# Nanobody mutations against a bacterial DUF1565 protein

The target was a bacterial DUF1565 domain-containing protein, possibly a single domain of it.

Target sequence: MRVKQRVDIDVNYDCADSTGTYNLYWQTLDIDFNIEKEVHYVEPSGSCGGNTPCYLTIQEAIDAAGSRATIKIAEGRYYEDLTLSSPKVLTLQGGWDTAFTTRTSNTTVDSLSISSGTVTAEYLICQ

Starting nanobody sequence: EVQLVESGGGVVQPGGSLRLSCVASRIDLSLYSFAWYRQTPGNQRDWLATIYKKGGARYADSVKGRFTVSRDNAKNTVYLQMNSLRPEDTALYYCRDTKHSYWGQGTLVTVSS

Computed backbone of the complex, before any changes:
């Protein structure tokens, strides 16, 4: 079952260098409850609460991700200009605590530039 | 082959200061972020600080305000300035670029009276 969801990006308008692709919105129907997603974790201590694979920077996770992946990113300020230049479909989930159990905050980066592929961003602020 | 060589460790009294160096070879420092870690016997390596390739730094709470990470891209060197050292800062200190996943021998810091 192919599932697509358009998610409004909570992006700070000061992210003037960001380029994005909006996905078409459609109703999600999940018939296969055993589908496992490829997930990557970003947390500056490198522990990621025991979750793997764990990266210190967001760009490393973007680069290592396969064609379709979720990248869970611990809250806080990352001094990175993020780029995606390959045809990957990524979900960037910011705002996680360092154990990746709750999400009540934001992840802040310098910019996000997409020249190929697509990004769905959640709790991600560009400053 | 990329090599990161830590130096500058030594014995210092509580309240003292040390500056650690991490010299990189065969890698353009300006293209990578770097992090400092430390390890005590029987424990996992603890992250201390990250300096991003464009600048800017993040610190673990345990060292924020006492340690400062910096870089000199012309010398291909990352630094860790450690001030107000405490006995619990005694450890083997490592640097690591954020792209590669191997460890050097580190540099030993001992804080004792």
């Amino acid at each position: 079952m192919r599932v697509k969801q358009r998610v409004d990006i909570d992006v700070n308008y000061d992210c003037a260098d960001s380029t994005g692709t909006y996905n078409l919105y459609w109703q999600t129907l999940d018939i296969d409850f055993n589908i496992e997603k490829e997930v990557h974790y970003v947390e500056p201590s490198g522990s990621c609460g025991g979750n793997t694979p764990c990266y210190l920077t967001i760009q490393e996770a973007i680069d290592a991700a396969g064609s379709r992946a979720t990248i869970k990113i611990a809250e806080g300020r990352y001094y990175e200009d993020l780029t995606l230049s390959s045809p990957k479909v990524l979900t960037l989930q910011g705002g996680w605590d360092t154990a990746f159990t709750t999400r009540t905050s934001n992840t802040t980066v310098d910019s996000l530039s997409i020249s190929s592929g697509t990004v769905t961003a959640e709790y991600l602020i560009c400053q | 082959e990329v090599q990161l060589v830590e130096s500058g460790g030594g014995v210092v009294q509580p309240g003292g200061s040390l500056r650690l160096s991490c010299v990189a070879s065969r890698i353009d420092l300006s293209l990578y972020s770097f992090a400092w870690y430390r390890q005590t016997p029987g424990n996992q390596r603890d992250w201390l600080a990250t300096i991003y390739k464009k600048g800017g730094a993040r610190y673990a709470d345990s060292v924020k305000g006492r340690f400062t990470v910096s870089r000199d891209n012309a010398k291909n060197t990352v630094y860790l300035q450690m001030n107000s050292l405490r006995p619990e800062d005694t450890a083997l200190y490592y640097c690591r670029d954020t792209k590669h996943s191997y460890w050097g021998q580190g540099t030993l810091v001992t804080v004792s009276s």

The site consisted mostly of target loops, comprising P44 to G46, L56, T57, R77 to E80 and D110, with E60 in a helix and D81 in a strand. Numbering ran sequentially along each chain, without an antibody scheme. All structures and effects below were computed by a model, and none was measured.

## Candidate 1: T98S

In the binder's CDR3, T98 rested against target L56 and T57. Changing it to serine was predicted to improve binding, and this became the running best.

S98 only grazed target L56, T57 and E60. A hydrogen bond to the target P44 backbone passed from binder W47 to Y37, binder R58 met target G76, and binder K99 lost its backbone bond to E60. Removing a methyl group may have let the nanobody settle differently.

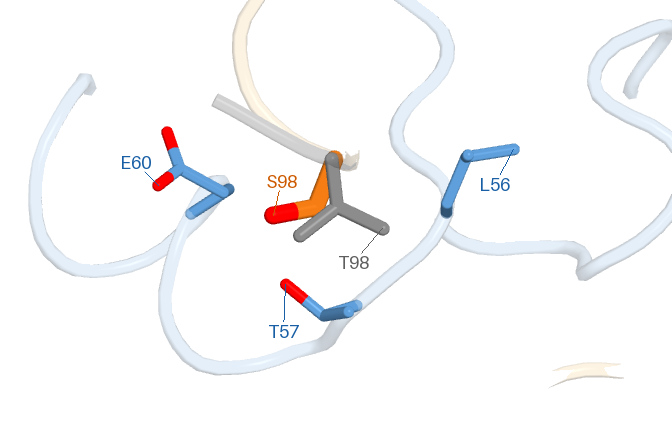
T98S beside target L56, T57 and E60, with the old side chain gray, the new one orange and target residues blue. In every panel, a dashed line is a polar contact in that particular model; some don't hold up in repeat predictions, and the text doesn't count them.

## Candidate 2: A57W, R58Q, K99R

In CDR2, binder A57 skimmed target Y79, while R58 lay against P44, G76 and Y78 and hydrogen-bonded to Y78 and the E75 backbone. In CDR3, K99 touched target E60.

Together the mutations were predicted to impair binding severely. The model could not place the nanobody reliably, and no single mutation could be blamed.

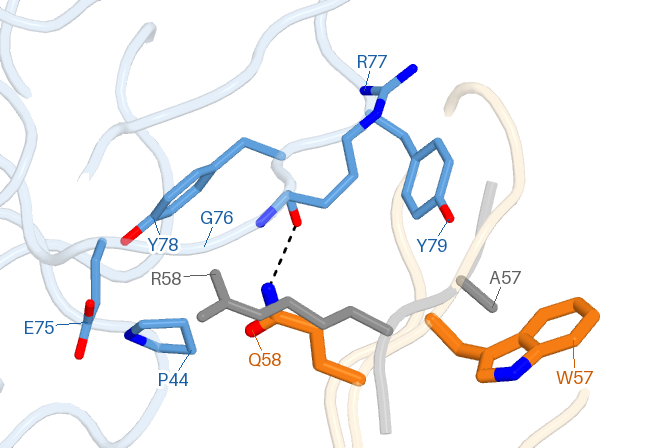
R58Q and A57W with target P44 and E75 to Y79.

## Candidate 3: R58Y

Tyrosine replaced binder R58, with its contacts around target P44, E75 and Y78. By the model, this candidate was far less likely to bind.

No dependable complex emerged. A rigid ring may have been unable to follow arginine's flexible path along the target loop.

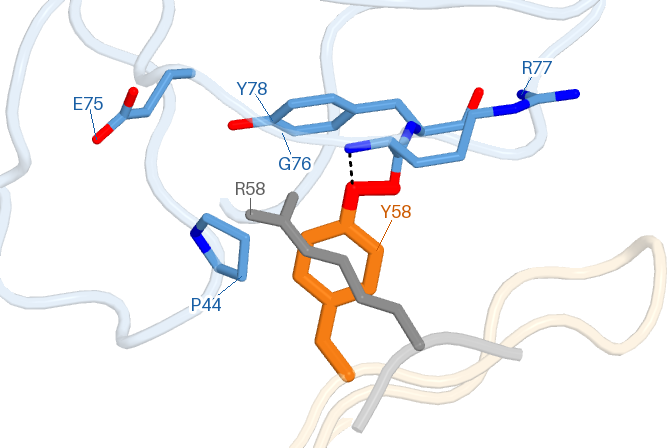
R58Y with target P44 and E75 to Y78.

## Candidate 4: Y32F, G56S, R58S

Binder Y32 in CDR1 brushed target E60, G56 in CDR2 brushed Y79, and R58 reached across to E75 and Y78. The triple mutant was expected to be a weaker binder.

F32 stayed marginal and S56 leaned on target Y79, but S58 only grazed R77 and Y79. Losing arginine's contacts with little in return was a plausible cause, though it was not isolated.

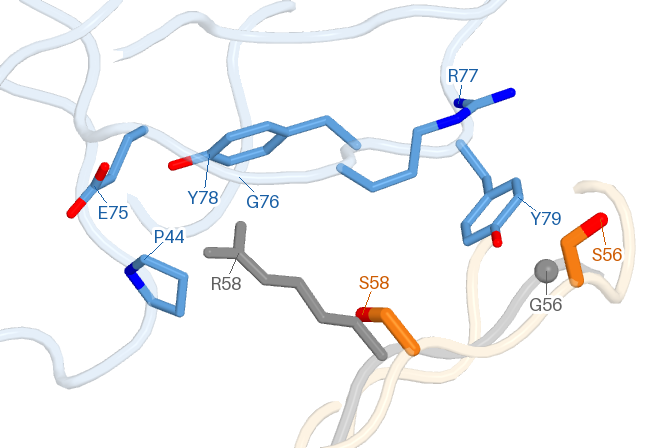
R58S and G56S with target P44 and E75 to Y79.

## Candidate 5: Y52S, K54G, R58Y

All these mutations fell in CDR2. Binder Y52 nestled against target T57 and Y78 to E80, K54 formed salt bridges with D81 and D110, and R58 bonded to E75 and Y78.

The set was predicted to be very harmful, and its placement was uncertain. R58Y had done as much alone, so the cost of removing the Y52 ring and K54 charge remained unknown.

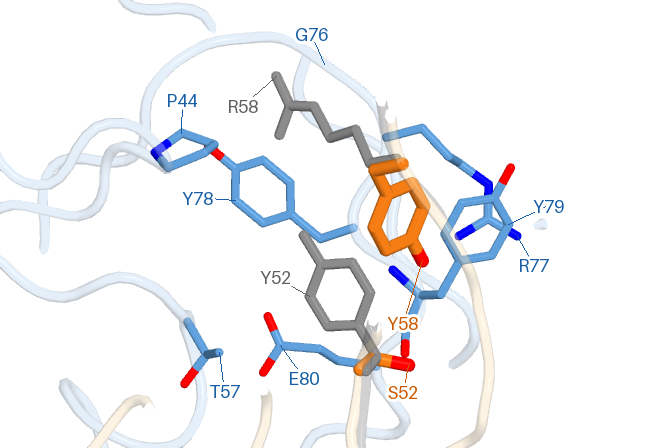
R58Y and Y52S, overlaid on the earlier design's pose, with target P44, T57 and G76 to E80.

## Candidate 6: A57G

Binder A57, in faint contact with target Y79, lost its methyl group. This was predicted to be harmless but no help, so candidate 1 remained the running best.

G57 kept the faint contact, suggesting that the methyl contributed little.

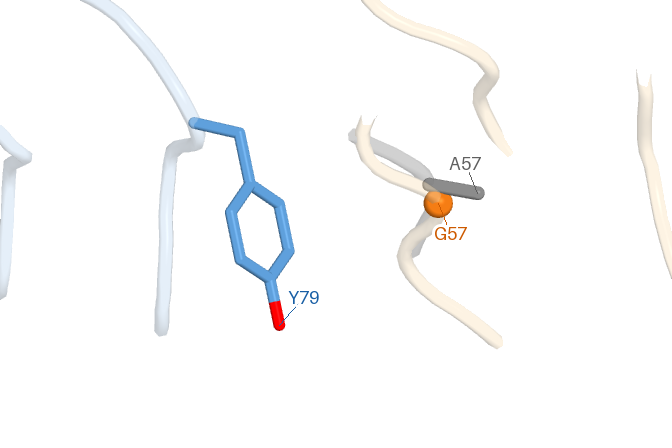
A57G beside target Y79.

## Candidate 7: K54P, D97G, S98P

Binder K54 paired with target D81 and D110. In CDR3, D97 lightly touched target L56, as did S98, which also skimmed T57 and E60.

A much weaker binder was expected, with no trustworthy binding geometry. Proline could not supply lysine's charge, and the prolines and glycine may have reshaped both loops, but these effects were inseparable.

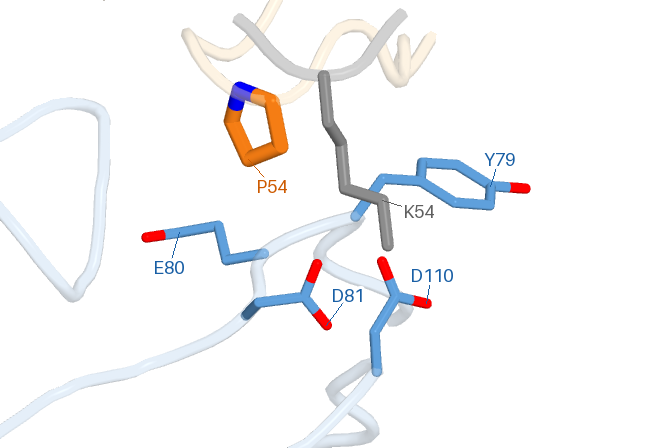
K54P with target Y79, E80, D81 and D110.

## Candidate 8: R96W

At the base of CDR3, binder R96 made glancing contact with target G46 and L56. Tryptophan here was predicted to impair binding sharply.

W96 pressed against target L56, and binder S98 gained a hydrogen bond to E60. These added contacts did not explain the loss.

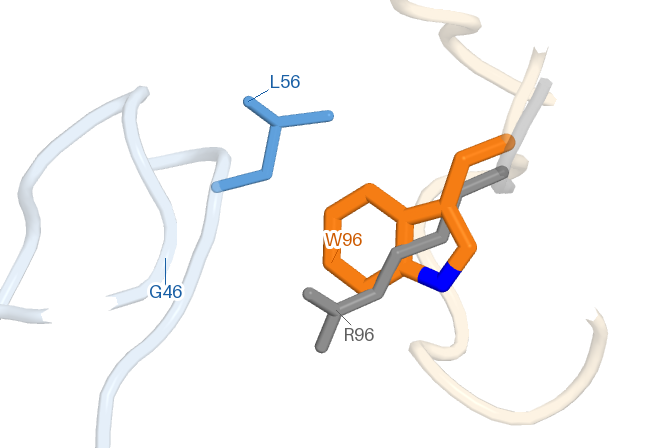
R96W beside target G46 and L56.

## Candidate 9: S33G

Binder S33 in CDR1 just reached target T57. With glycine in its place, the model rated binding far less likely and found no convincing arrangement.

So light a contact hardly accounted for this. Glycine may have loosened CDR1.

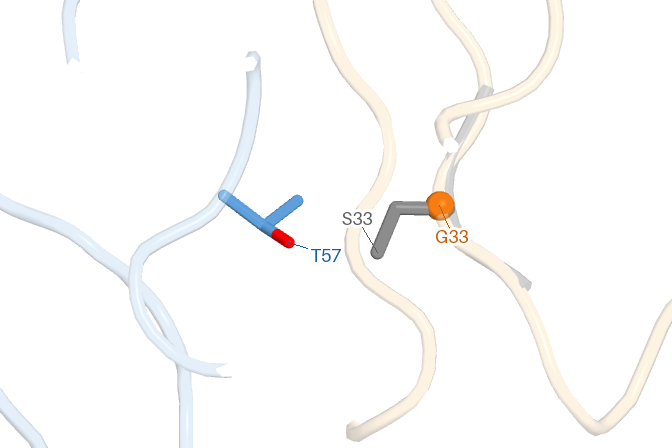
S33G, overlaid on the earlier design's pose, beside target T57.

## Candidate 10: A57G, R58V, K99D

Binder A57 skimmed target Y79, R58 spanned P44, E75, G76 and Y78, and K99 lay against E60. The combination was predicted to improve binding and became the running best, with all its mutations carried forward.

G57 stayed peripheral, while V58 sat against target P44 and Y79. D99 made a backbone hydrogen bond to target E60, although their negative charges lay close. Binder W47 and T50 gained hydrogen bonds to the P44 backbone as Y37 lost its own, and S98 bonded to E60. A compact hydrophobic residue may have suited the proline and tyrosine rings, but this candidate alone could not assign credit.

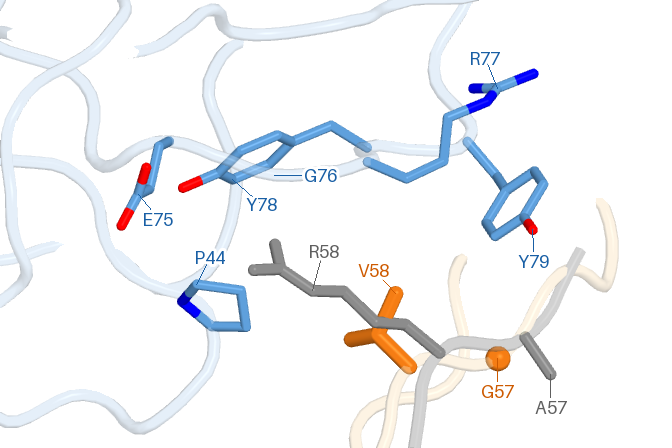
R58V and A57G with target P44 and E75 to Y79.

## Candidate 11: S98T

Binder S98 now lay against target L56 and hydrogen-bonded to E60. Restoring threonine was predicted to be very harmful.

T98 kept those interactions and also contacted target T57, so the contacts offered no explanation. As candidate 1 had suggested, the extra methyl seemed unwelcome.

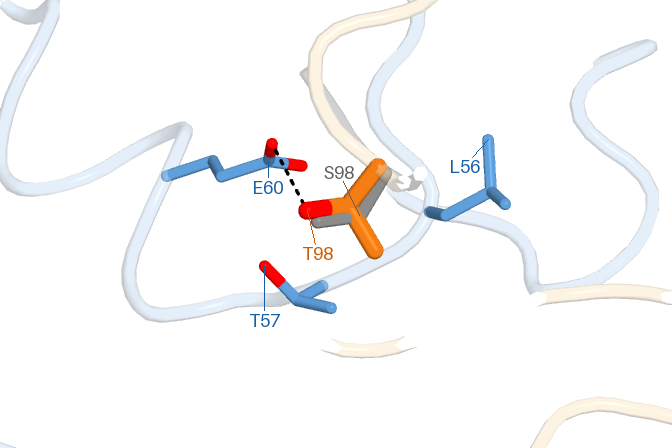
S98T with target L56, T57 and E60.

## Candidate 12: S98V

Valine replaced the same binder serine between target L56 and E60. The result was expected to be a far weaker binder.

V98 still met L56 but had no hydroxyl for E60, and binder T50 lost its bond to the target P44 backbone. Since threonine had a hydroxyl and also fared badly, their shared branching next to the backbone was the likelier problem.

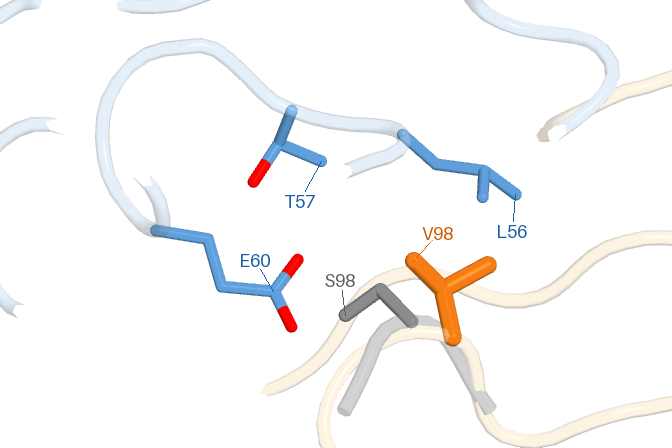
S98V with target L56, T57 and E60.

## Candidate 13: T50W

Binder T50 in CDR2 hydrogen-bonded to the target P44 backbone. Mutation to tryptophan made binding much less likely, by the model.

The complex could not be modelled with confidence. The large ring removed the hydroxyl and probably crowded a closely fitted spot.

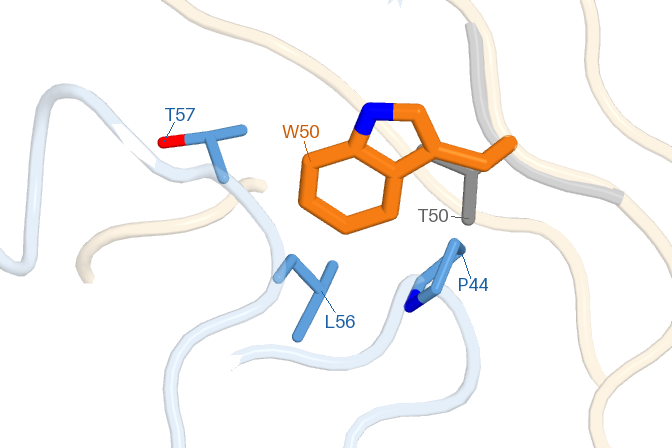
T50W, overlaid on the earlier design's pose, with target P44, L56 and T57.

## Candidate 14: V58R

Binder V58, lying against target P44 and Y79, reverted to arginine. This was predicted to impair binding greatly.

R58 recovered its old contacts, including hydrogen bonds to target E75 and Y78. However, binder T50 lost its bond to P44, and S98 no longer sat against L56. The reversion isolated valine's value in this background, and suggested that arginine's bonds came at the expense of fit elsewhere.

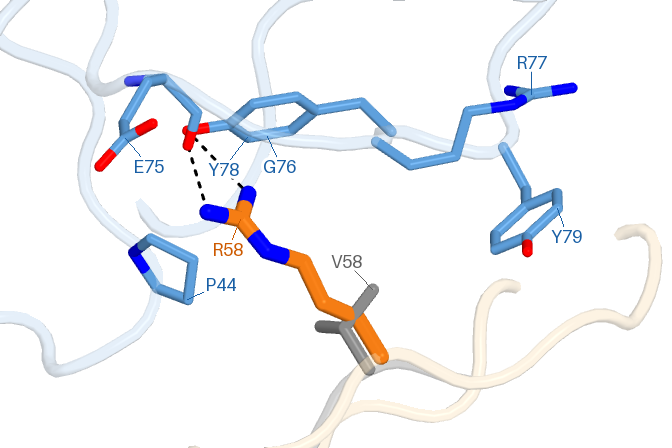
V58R with target P44 and E75 to Y79.

## Candidate 15: D99N

Binder D99 bonded through its backbone to target E60, with their like charges close together. Asparagine was predicted to be helpful, and this candidate became the running best.

N99 only brushed E60. Relief of charge repulsion apparently outweighed the lost hydrogen bond.

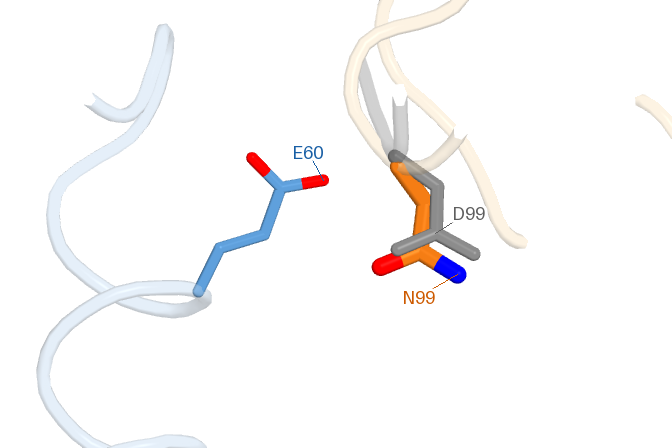
D99N beside target E60.

## Candidate 16: A35G, Y52W, N99A

Binder A35 in CDR1 grazed target L56, Y52 lay against T57 and Y78 to E80, and N99 grazed E60. The model rated the triple mutant less likely to bind.

G35 and A99 remained marginal. W52 kept tyrosine's contacts, reached target P44 and hydrogen-bonded to E80. Binder T50 also settled against P44, but V58 lost contact with Y79. The larger ring may have displaced valine, though the other mutations could have contributed.

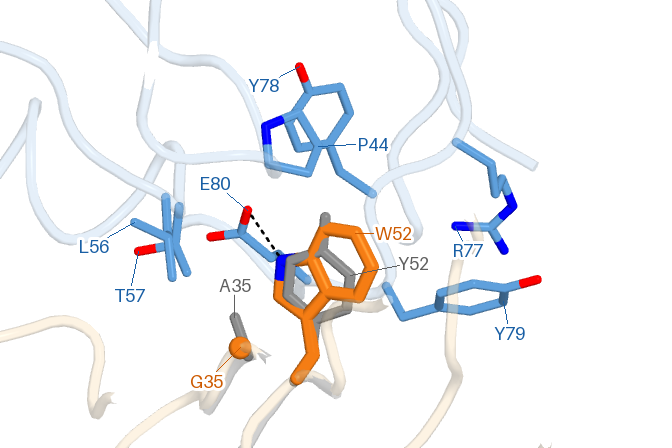
Y52W and A35G with target P44, L56, T57 and R77 to E80.

## Candidate 17: S98T

With N99 now beside it, binder S98 still touched target L56 and bonded to E60. Threonine in this background was predicted to impair binding severely.

T98 preserved the same contacts, which again left the loss unexplained. The preference for serine evidently did not depend on a neighboring aspartate.

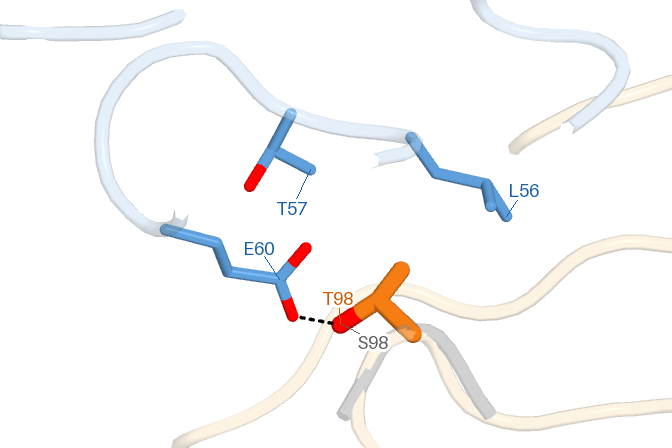
S98T with target L56, T57 and E60.

## Candidate 18: G57D

Binder G57 lay at the edge of the interface, skimming target Y79. With aspartate there, a much weaker binder was expected.

D57 had similarly faint contact, but binder Y37 lost its hydrogen bond to the target S45 backbone, and W47 and T50 lost theirs to P44. Alanine and glycine had been interchangeable earlier, so added charge or bulk may have shifted the nanobody on this acidic target.

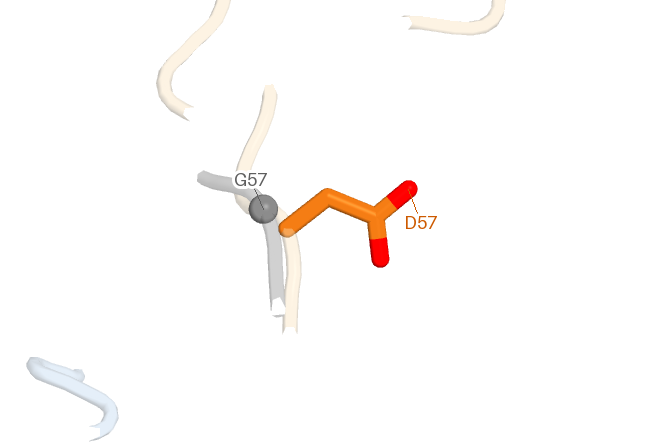
G57D, with no target residue close enough to be drawn.

## Candidate 19: N99T

Binder N99, in light contact with target E60, became threonine. Predicted binding was essentially unchanged, and the mutation was not kept.

T99 made the same light contact, suggesting that either neutral polar residue suited the position.

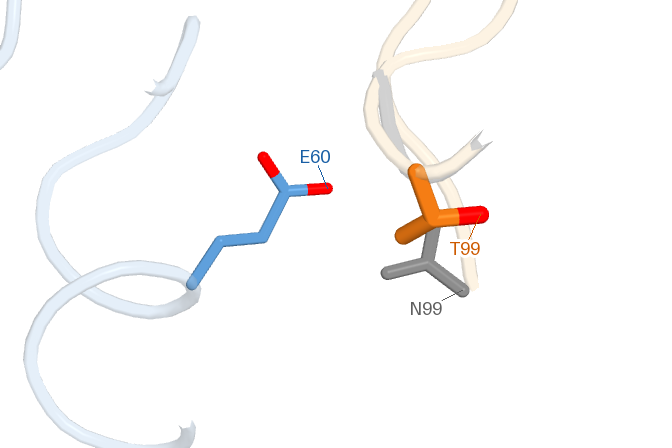
N99T beside target E60.

## The best design and what the target wants

Candidate 15 was the best overall, carrying A57G, R58V, T98S and K99N relative to the start. It was predicted to bind far better than the starting nanobody, with a confidently modelled interface.

Final sequence: EVQLVESGGGVVQPGGSLRLSCVASRIDLSLYSFAWYRQTPGNQRDWLATIYKKGGGVYADSVKGRFTVSRDNAKNTVYLQMNSLRPEDTALYYCRDSNHSYWGQGTLVTVSS

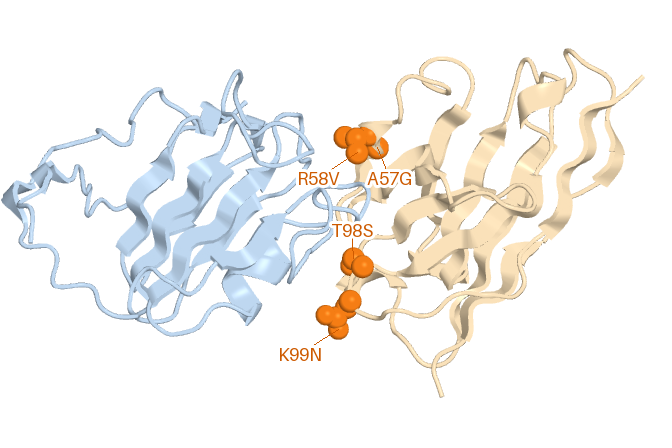
The final complex, with the target pale blue, the binder pale orange and side chains that differ from the start as orange spheres.

The predictions favored hydrogen-bond donors for the target's exposed loop backbone: binder framework Y37 for S45, and framework W47 and CDR2 T50 for P44. Binder Y52 supplied an aromatic surface against target T57 and Y78 to E80, and K54 a positive charge for D81 and D110, although neither was mutated alone.

At binder position 58, the model preferred compact, hydrophobic valine against target P44 and Y79. At 98 it preferred small, unbranched serine, touching target L56 and bonding to E60. Position 57 tolerated glycine or alanine, and 99 did best with neutral asparagine or threonine.

The predictions argued against large aromatic residues at binder positions 50, 58 and 96, threonine or valine at 98, aspartate at 57 or 99, and glycine at 33. Extra contacts often accompanied weaker predicted binding, so the favored side chains were those that fitted while preserving the bonds to the target's P44 and S45 backbone.